# A nanobody against a response regulator receiver protein

A phenylalanine projected from a helix of the target, a response regulator receiver protein from Desulfovibrionaceae, and the starting nanobody was modelled with its side chains gathered around that ring. All structures and changes in binding described here were computed, not measured.

Target sequence: MRILVVEDSNTSRMYLQEILKDVTGKETHIGCAASGEEALEKFEERRLAGKGYNLIFMDIILPGIDGLQTLEKIRDIEQKNQTPEDLKSKAIITTALDDATKASRAFFQCEAISYITKPITVEKIQAELNKFGLI

Starting nanobody: EVQLVESGGGLVQAGGSLRLFCAASGFTVEDFIMAWLRQAPGKRREWVALITPDGRIDYAKSVKDRFTISRDNAKNTVSLQMNSLKPEDTAIYFCAKLYLTPNIAEISWGQGTQVTVSS

Co-folded model of the target and the binder:
Amino acid sequence: MRILVVEDSNTSRMYLQEILKDVTGKETHIGCAASGEEALEKFEERRLAGKGYNLIFMDIILPGIDGLQTLEKIRDIEQKNQTPEDLKSKAIITTALDDATKASRAFFQCEAISYITKPITVEKIQAELNKFGLI
Amino acid sequence: EVQLVESGGGLVQAGGSLRLFCAASGFTVEDFIMAWLRQAPGKRREWVALITPDGRIDYAKSVKDRFTISRDNAKNTVSLQMNSLKPEDTAIYFCAKLYLTPNIAEISWGQGTQVTVSS
């Protein structure tokens, strides 16, 4: 399993990374990005190496391009490269409760499969990964 | 059973107007996030407009000020008024319902209605 975590807060990013290592096991590759631009670079780098990310955790609020813009560009990359539907990255949005309009756009425009409200907890991560059969 | 049926599509000249309708059954449109999306040939489906249960409305930048989403609760319909149409607006237009809670995200789609804007 190959997971990309996109979060600008260093503490939050490290915490989610530690949760994911614990929940998904030792064979999981976890990449981290602090911005949308960095996320696009890492996504493309791994895709070109034939080791593209299967799962993305995307914070909506990022410096520079925001999380929705970032995920839209990822979907454009996948379409341009004719990525098979079963190989497209699954996207889970992390958001505050008052971002319902942006969360809705994530599903309609960015093809997110779910979202997790902040604060991030082990229980929330386990629940969503179990729900989609990822663990 | 949830169903969404779009209508009102057709051929129109650039600068013209059309009004699309989405008839919903099996649920109350007022209780859900309702949206219009569109898909042009060779492109992925893109979001156009949405309306929330509490009446908040948002538009894609490319259609803002030209398109208006509205809801008729008595008829259980959602509509999209499209003015100042451009050839770039040519697409199949889909109505969608989103049920969104912290633990659940469910989307239902209509079959779509074709809009063709001639130059």

Numbering ran sequentially along each chain, not by an antibody scheme. The ring, target Phe108, met binder Ala35, Leu37, Trp47, Ala96 and Leu98. The binder's CDR3 loop covered neighbouring target Phe107, while its framework Arg44 formed salt bridges with target Asp76 and Glu111. Each mutant of the binder was compared with its parent, the best design up to that point.

## CDR2 and the target helix

The first mutant combined Arg56Thr and Thr101Val. In CDR2, Arg56 had grazed target Ala100 and Thr101, while the binder's own Thr101, in CDR3, had no lasting contact. Predicted binding was essentially unchanged, and the parent stayed. Thr56 still brushed target Thr101 and Val101 found no steady partner, suggesting that neither original side chain contributed much.

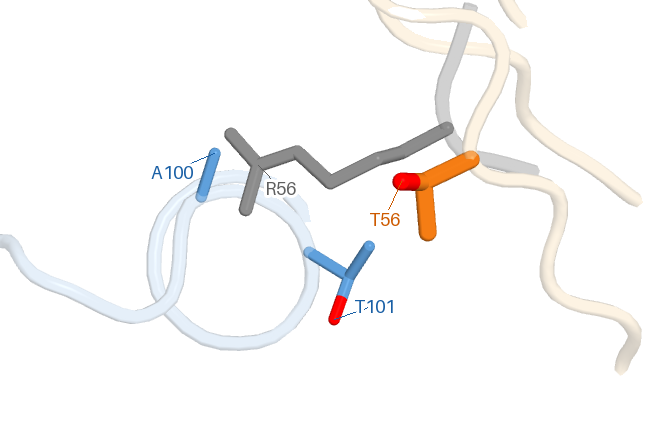
Arg56Thr beside target Ala100 and Thr101, with the old side chain gray, the new one orange and target residues blue. Here and below, any dashes link polar atoms that lie close in one sampled model; some don't hold up in repeat predictions, and the text doesn't count them.

Arg56Leu came with Asp58Glu and Pro102Lys. Near the lightly engaged Arg56, binder Asp58 had rested on target Thr101, and Pro102 had skimmed target Tyr115, Thr117 and Glu128. Predicted affinity fell, and the mutations were dropped. The complex could not be modelled reliably, so no contacts explained the loss.

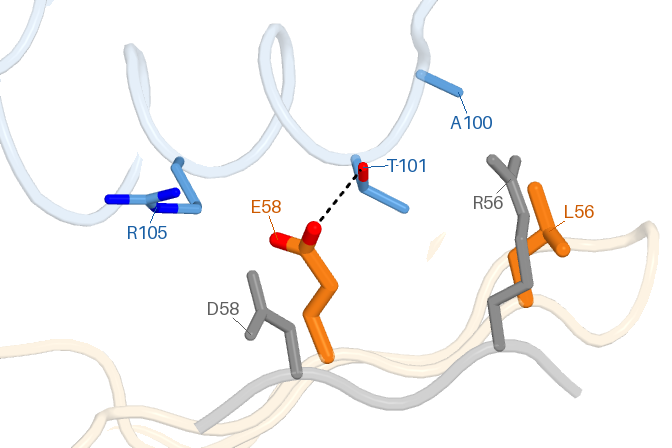
Asp58Glu and Arg56Leu with target Ala100, Thr101 and Arg105.

Leu50Lys, Ala96Ser and Ala105Ile were tried together. Leu50 had lightly touched target Thr101, Ser104 and Arg105, while Ala96 lay against target Phe108 and Ala105 against target Phe107. Predicted binding was much weaker, and the parent remained. The mutant's placement was uncertain. Added charge or polarity near the rings may have been costly, as may the bulk of isoleucine.

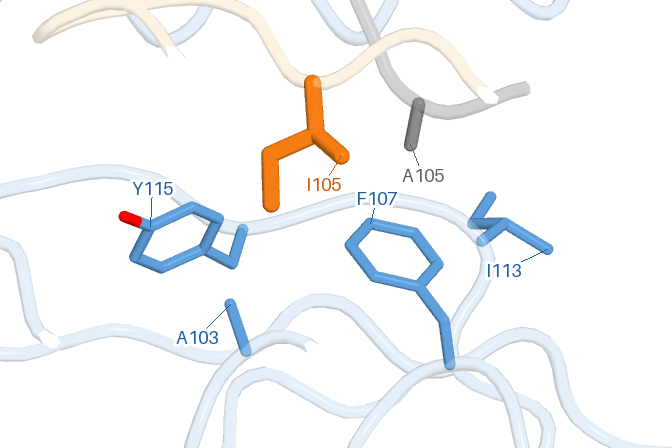
Ala105Ile with target Ala103, Phe107, Ile113 and Tyr115.

## CDR1 and the surroundings of target Phe108

The next mutant carried Ile33Val and Pro102Tyr. Ile33, in CDR1, had pressed on target Ser104, and Pro102 had sat loosely by target Tyr115, Thr117 and Glu128. The predicted effect was neutral, so neither was kept. Val33 only grazed target Ser104 and Phe108, whereas Tyr102 reached target Lys124. These changes may have been minor or may have cancelled.

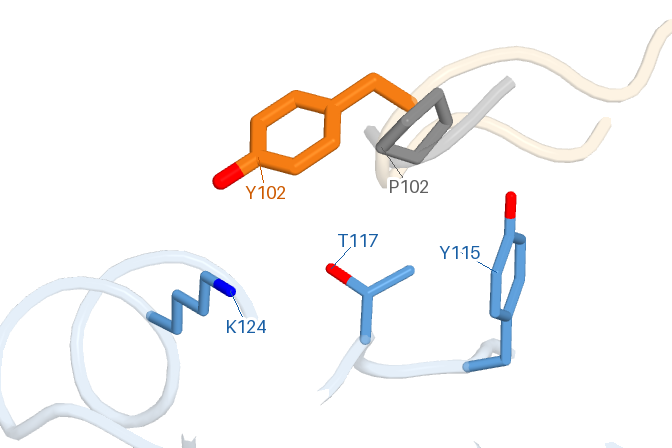
Pro102Tyr with target Tyr115, Thr117 and Lys124.

Ile33Leu and Asp58Arg changed the residues lying against target Ser104 and Thr101, respectively. The pair was expected to hurt binding greatly and was discarded. No dependable arrangement emerged. Arginine at binder position 58 could have been repelled by nearby target Arg105, although leucine's different branching could also have mattered.

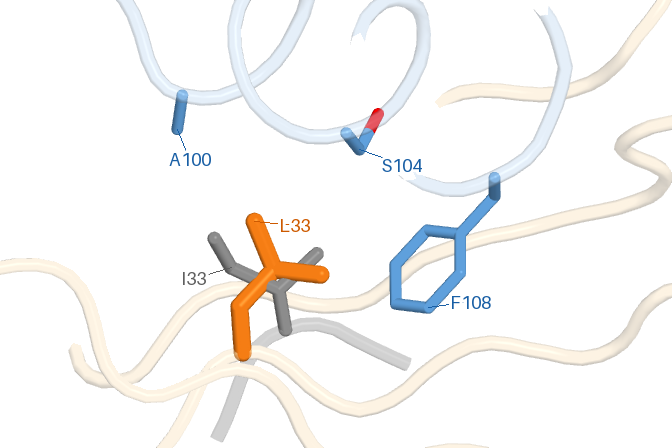
Ile33Leu with target Ala100, Ser104 and Phe108.

Ile33Val was then paired with Thr101Val, shortening the side chain on target Ser104 and replacing a CDR3 threonine that had no steady partner. Predicted affinity rose, and this mutant became the parent. Val33 brushed target Ser104 and Phe108, and Val101 made no lasting contact, which left the gain unexplained. Each mutation had already appeared in a neutral pair, so neither could take the credit alone.

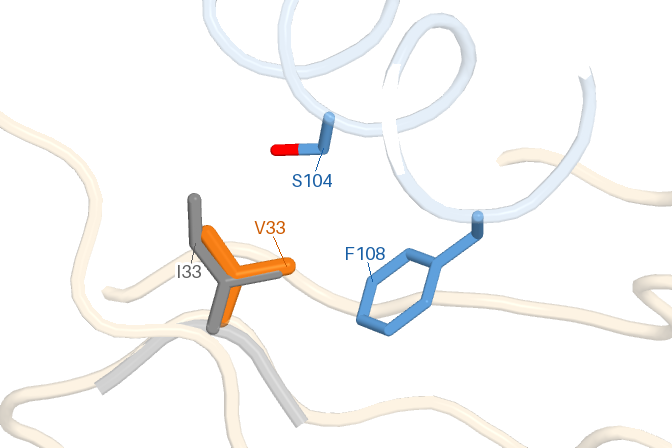
Ile33Val with target Ser104 and Phe108.

Ala35Leu, Leu98Val and Leu100Asp followed. Ala35 had contacted target Phe108, Leu98 target Ser104 and Phe108, and Leu100 target Ala103, Phe107 and Tyr115. The predicted effect was strongly negative, and the parent stood. With no reliable model of the complex, crowding at position 35, lost reach at 98 and a charge on a hydrophobic surface at 100 all remained plausible causes.

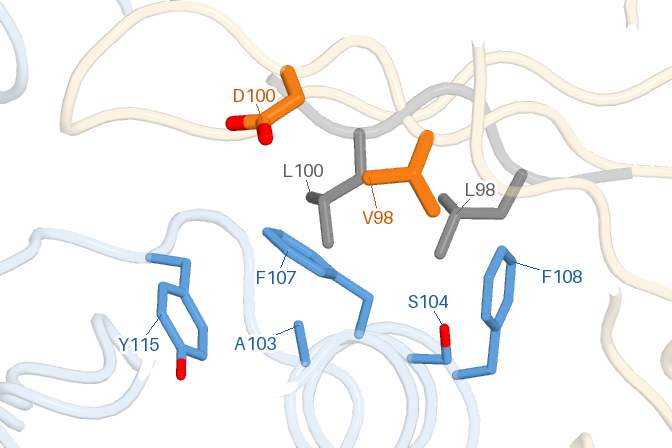
Leu100Asp and Leu98Val with target Ala103, Ser104, Phe107, Phe108 and Tyr115.

Another mutant joined Ala35Met to Asn103His. Ala35 had sat against target Phe108, while Asn103, in CDR3, had leaned on target Lys131 and hydrogen-bonded to it through the binder backbone. Predicted affinity fell sharply, and both were dropped. The binder could not be placed with confidence. Like leucine, methionine may have been too large for the space beside the ring.

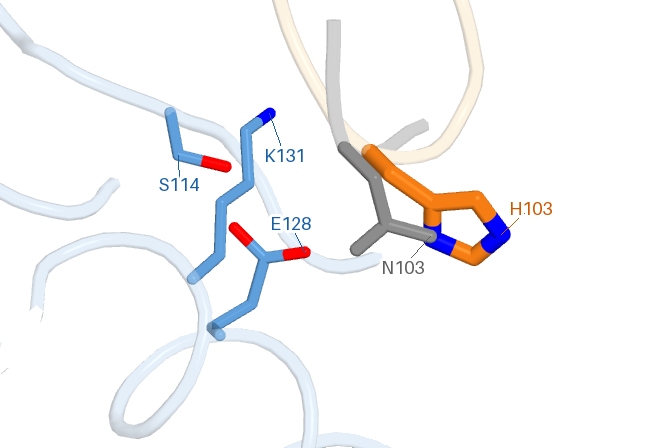
Asn103His laid onto the parent's pose, with target Ser114, Glu128 and Lys131.

## CDR3 and the target strand

Ile104Asp and Ala105Pro altered adjacent CDR3 residues. Ile104 had just reached target Lys131, and Ala105 had rested on target Phe107. The pair was predicted to boost binding and was carried forward. Pro105 met target Phe107 and Ser114, while Asp104 grazed target Ser114 and Lys131. Binder Leu100 also gained target Ala100, and Pro102 settled on target Tyr115 and Thr117. Proline may have shaped the loop, and aspartate may have suited the nearby lysine.

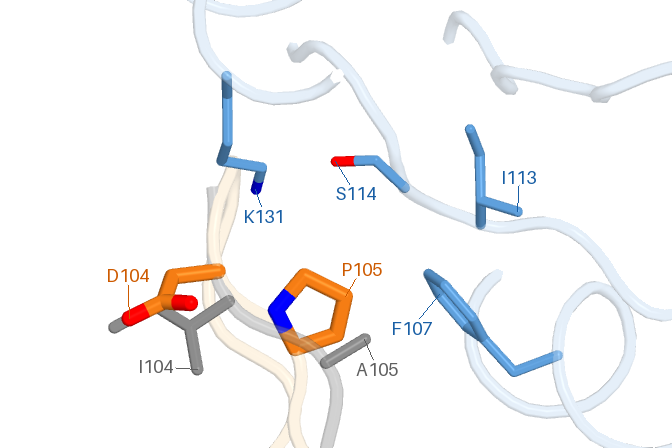
Ala105Pro and Ile104Asp with target Phe107, Ile113, Ser114 and Lys131.

Val33Tyr, Leu98Asn and Asn103Phe came next. Val33 had skimmed target Ser104 and Phe108, and Leu98 had pressed on both and on target Phe107. Asn103 had touched target Glu128, its backbone hydrogen-bonding to target Lys131 and to the backbone of target Tyr115. Predicted binding was far weaker, and the parent was retained. No trustworthy structure resulted. A polar residue at 98 probably suited the phenylalanines poorly, though either new ring might also have clashed.

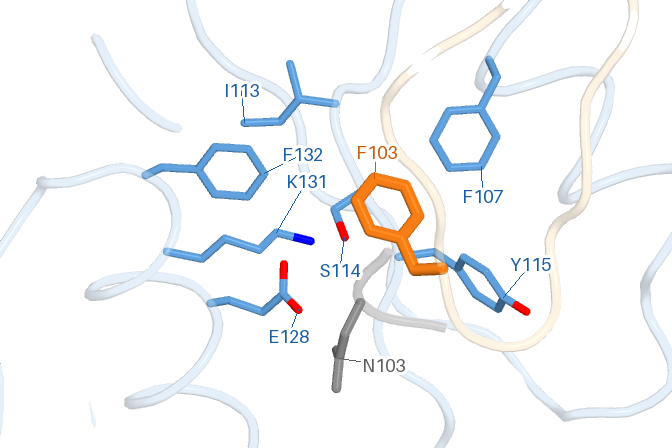
Asn103Phe laid onto the parent's pose, with target residues including Tyr115, Glu128 and Lys131.

## The CDR2 side of the interface

Glu30Arg was combined with Arg56Thr. Glu30, in CDR1, had no steady contact, and Arg56 had brushed target Asp98 and Thr101. Predicted affinity held about level, leaving the parent in place. Arg30 found no partner, Thr56 grazed target Thr101, and binder Pro102 lost its contact with target Thr117. Both mutated positions seemed peripheral enough to tolerate a change of charge.

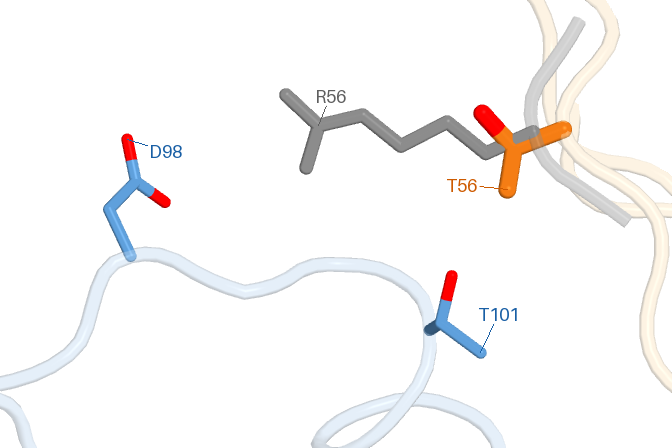
Arg56Thr with target Asp98 and Thr101.

Leu50Ile and Val101Leu exchanged one aliphatic side chain for another at each site. Leu50 had lightly touched target Thr101, Ser104, Arg105 and Phe108, and Val101 had brushed target Tyr115. The pair was predicted to diminish binding greatly and was not kept. Ile50 pressed on target Ser104 and Arg105, while Leu101 still grazed target Tyr115. Binder Ile107 and Trp109 gained target Phe108, but Trp47 lost it, and Pro102 lost target Thr117. Isoleucine, which branches closer to the backbone, may have disturbed the fit around the ring, though it was not tested alone.

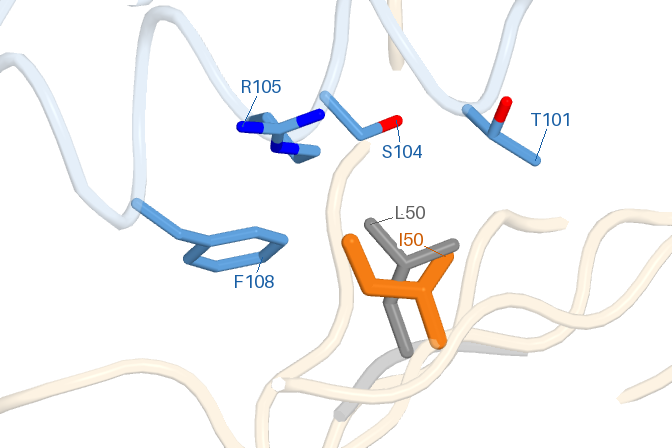
Leu50Ile with target Thr101, Ser104, Arg105 and Phe108.

## The CDR3 backbone and the aromatic patch

Val33Ala and Arg56Met accompanied Asn103His. Val33 had grazed target Ser104 and Phe108, and Arg56 target Asp98 and Thr101, while Asn103 had engaged target Tyr115, Glu128 and Lys131. The predicted effect was negative, so the parent stayed. Ala33 and Met56 made only light contacts. His103 hydrogen-bonded to target Glu128 and kept the bond to Lys131, but the backbone pairing with target Tyr115 disappeared, a possible source of the loss.

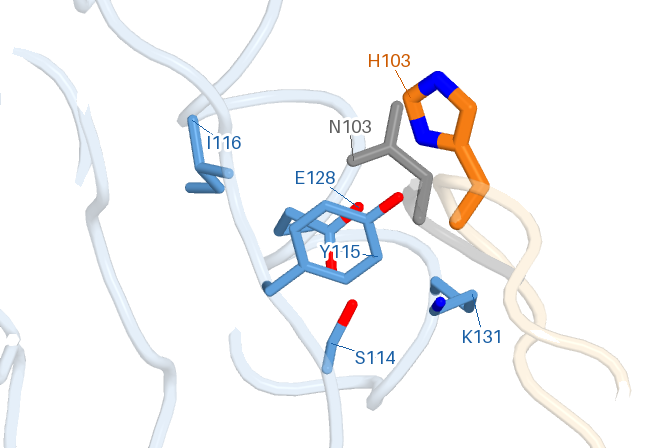
Asn103His with target Ser114, Tyr115, Ile116, Glu128 and Lys131.

Tyr99Arg and Asn103Gly both lay in CDR3. Tyr99 had no lasting contact, whereas Asn103 had leaned on target Glu128 and bonded through its backbone to target Tyr115 and Lys131. Predicted binding was stronger, making this mutant the parent. Arg99 had no steady partner either. Gly103 gave up the Glu128 contact but kept both hydrogen bonds. Glycine's flexibility may have eased the loop against the strand, although an effect of Arg99 could not be excluded.

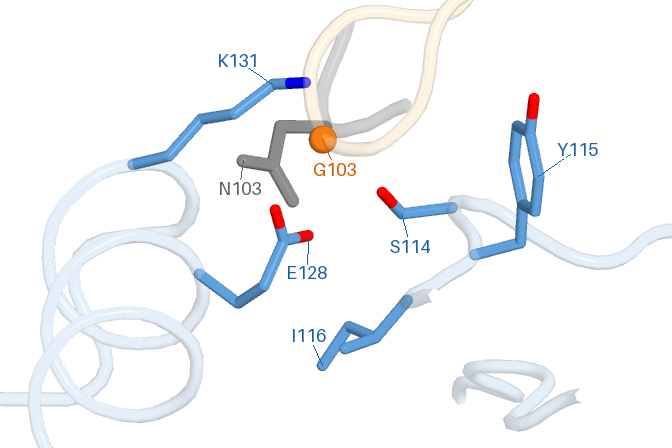
Asn103Gly with target Ser114, Tyr115, Ile116, Glu128 and Lys131.

Leu98His and Gly103Glu replaced the leucine on target Ser104, Phe107 and Phe108 and the glycine bonded to target Tyr115 and Lys131. Predicted affinity fell steeply, and both were discarded. His98 kept the same neighbours and added a hydrogen bond to target Ser104. Glu103 bonded to target Lys131 and the backbone of Thr117, but no longer to Tyr115. Binder Trp109 gained target Phe108, while Leu100 lost target Phe107 and Asp58 lost a salt bridge to target Arg105. The new hydrogen bonds apparently did not repay these losses.

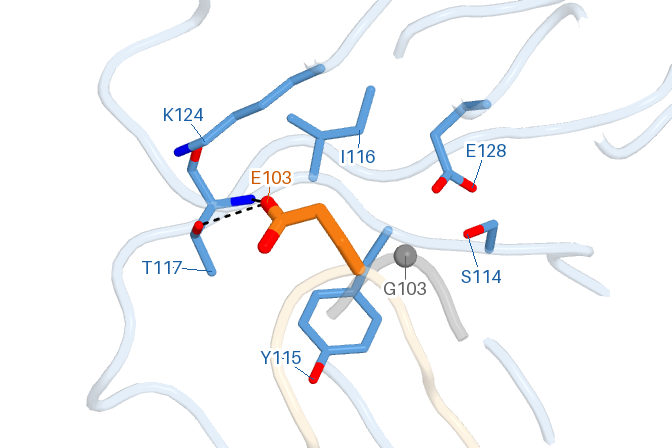
Gly103Glu with target residues including Tyr115, Thr117, Lys124 and Glu128.

Ala35Arg and Pro102Asn changed the alanine against target Phe108 and the proline on target Tyr115 and Thr117. They were expected to hurt binding severely, and the parent remained. How this mutant sat on the target was unresolved. Every larger residue tried at position 35 had now accompanied a large predicted loss, suggesting a lack of room, though always alongside other mutations.

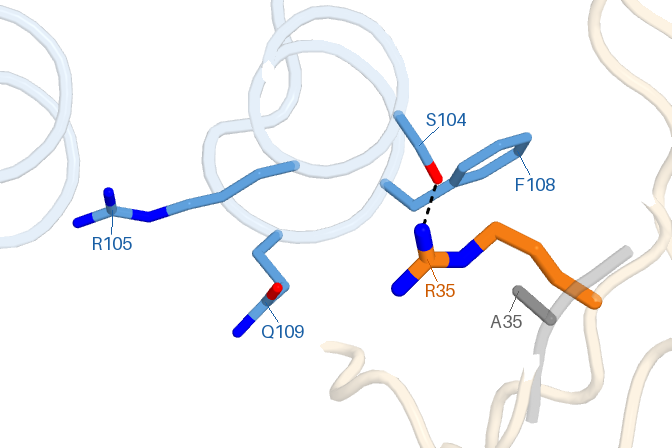
Ala35Arg with target Ser104, Arg105, Phe108 and Gln109.

Glu30Arg and Arg56Thr returned with Pro105Ser. Glu30 had lacked a steady partner, Arg56 had skimmed target Asp99, Ala100 and Thr101, and Pro105 had lain on target Phe107 and Ser114. The combination was expected to help binding and was kept. Arg30 stayed free, Thr56 brushed target Thr101, Ser105 retained target Phe107, and binder Ile107 gained target Phe108. The first two mutations had been neutral on an earlier parent, which pointed tentatively to serine, perhaps because it let the loop relax.

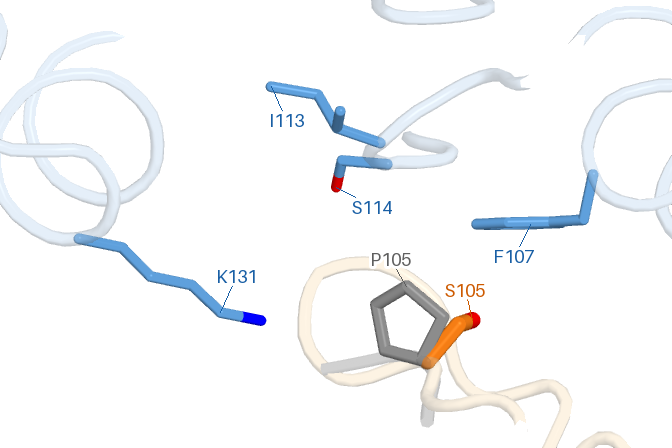
Pro105Ser with target Phe107, Ile113, Ser114 and Lys131.

## The whole interface

That mutant was the best design overall, with a confidently modelled interface and far stronger predicted binding than the start. Relative to the start, it carried Glu30Arg, Ile33Val, Arg56Thr, Tyr99Arg, Thr101Val, Asn103Gly, Ile104Asp and Ala105Ser.

Final nanobody: EVQLVESGGGLVQAGGSLRLFCAASGFTVRDFVMAWLRQAPGKRREWVALITPDGTIDYAKSVKDRFTISRDNAKNTVSLQMNSLKPEDTAIYFCAKLRLVPGDSEISWGQGTQVTVSS

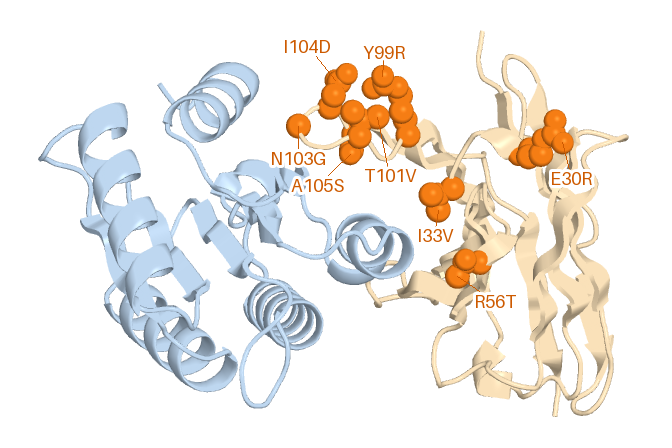
The final complex, with the target pale blue, the binder pale orange and side chains that differ from the start as orange spheres.

The predictions favored a close hydrophobic fit around target Phe107 and Phe108: small alanines at binder positions 35 and 96, surrounded by Leu37, Trp47, Leu98, Leu100 and Ile107. Complementary charges bordered this patch, with binder Asp58 pairing with target Arg105 and Asp104 with target Lys131. Binder Arg44, never varied, paired with target Glu72, Asp76 and Glu111.

Along the target strand, the favored CDR3 had Pro102 on target Tyr115 and Thr117, glycine at 103 bonding to the Tyr115 backbone, and a small serine at 105. Binder positions 30 and 56 appeared tolerant of change.

Since mutations always came in groups, the warnings remained inferences. The predictions disfavored bulk at binder position 35, polar residues at 98 or 100, replacement of Leu50 or Asp58, and residues at 103 that gained a side-chain hydrogen bond at the expense of backbone pairing with the target.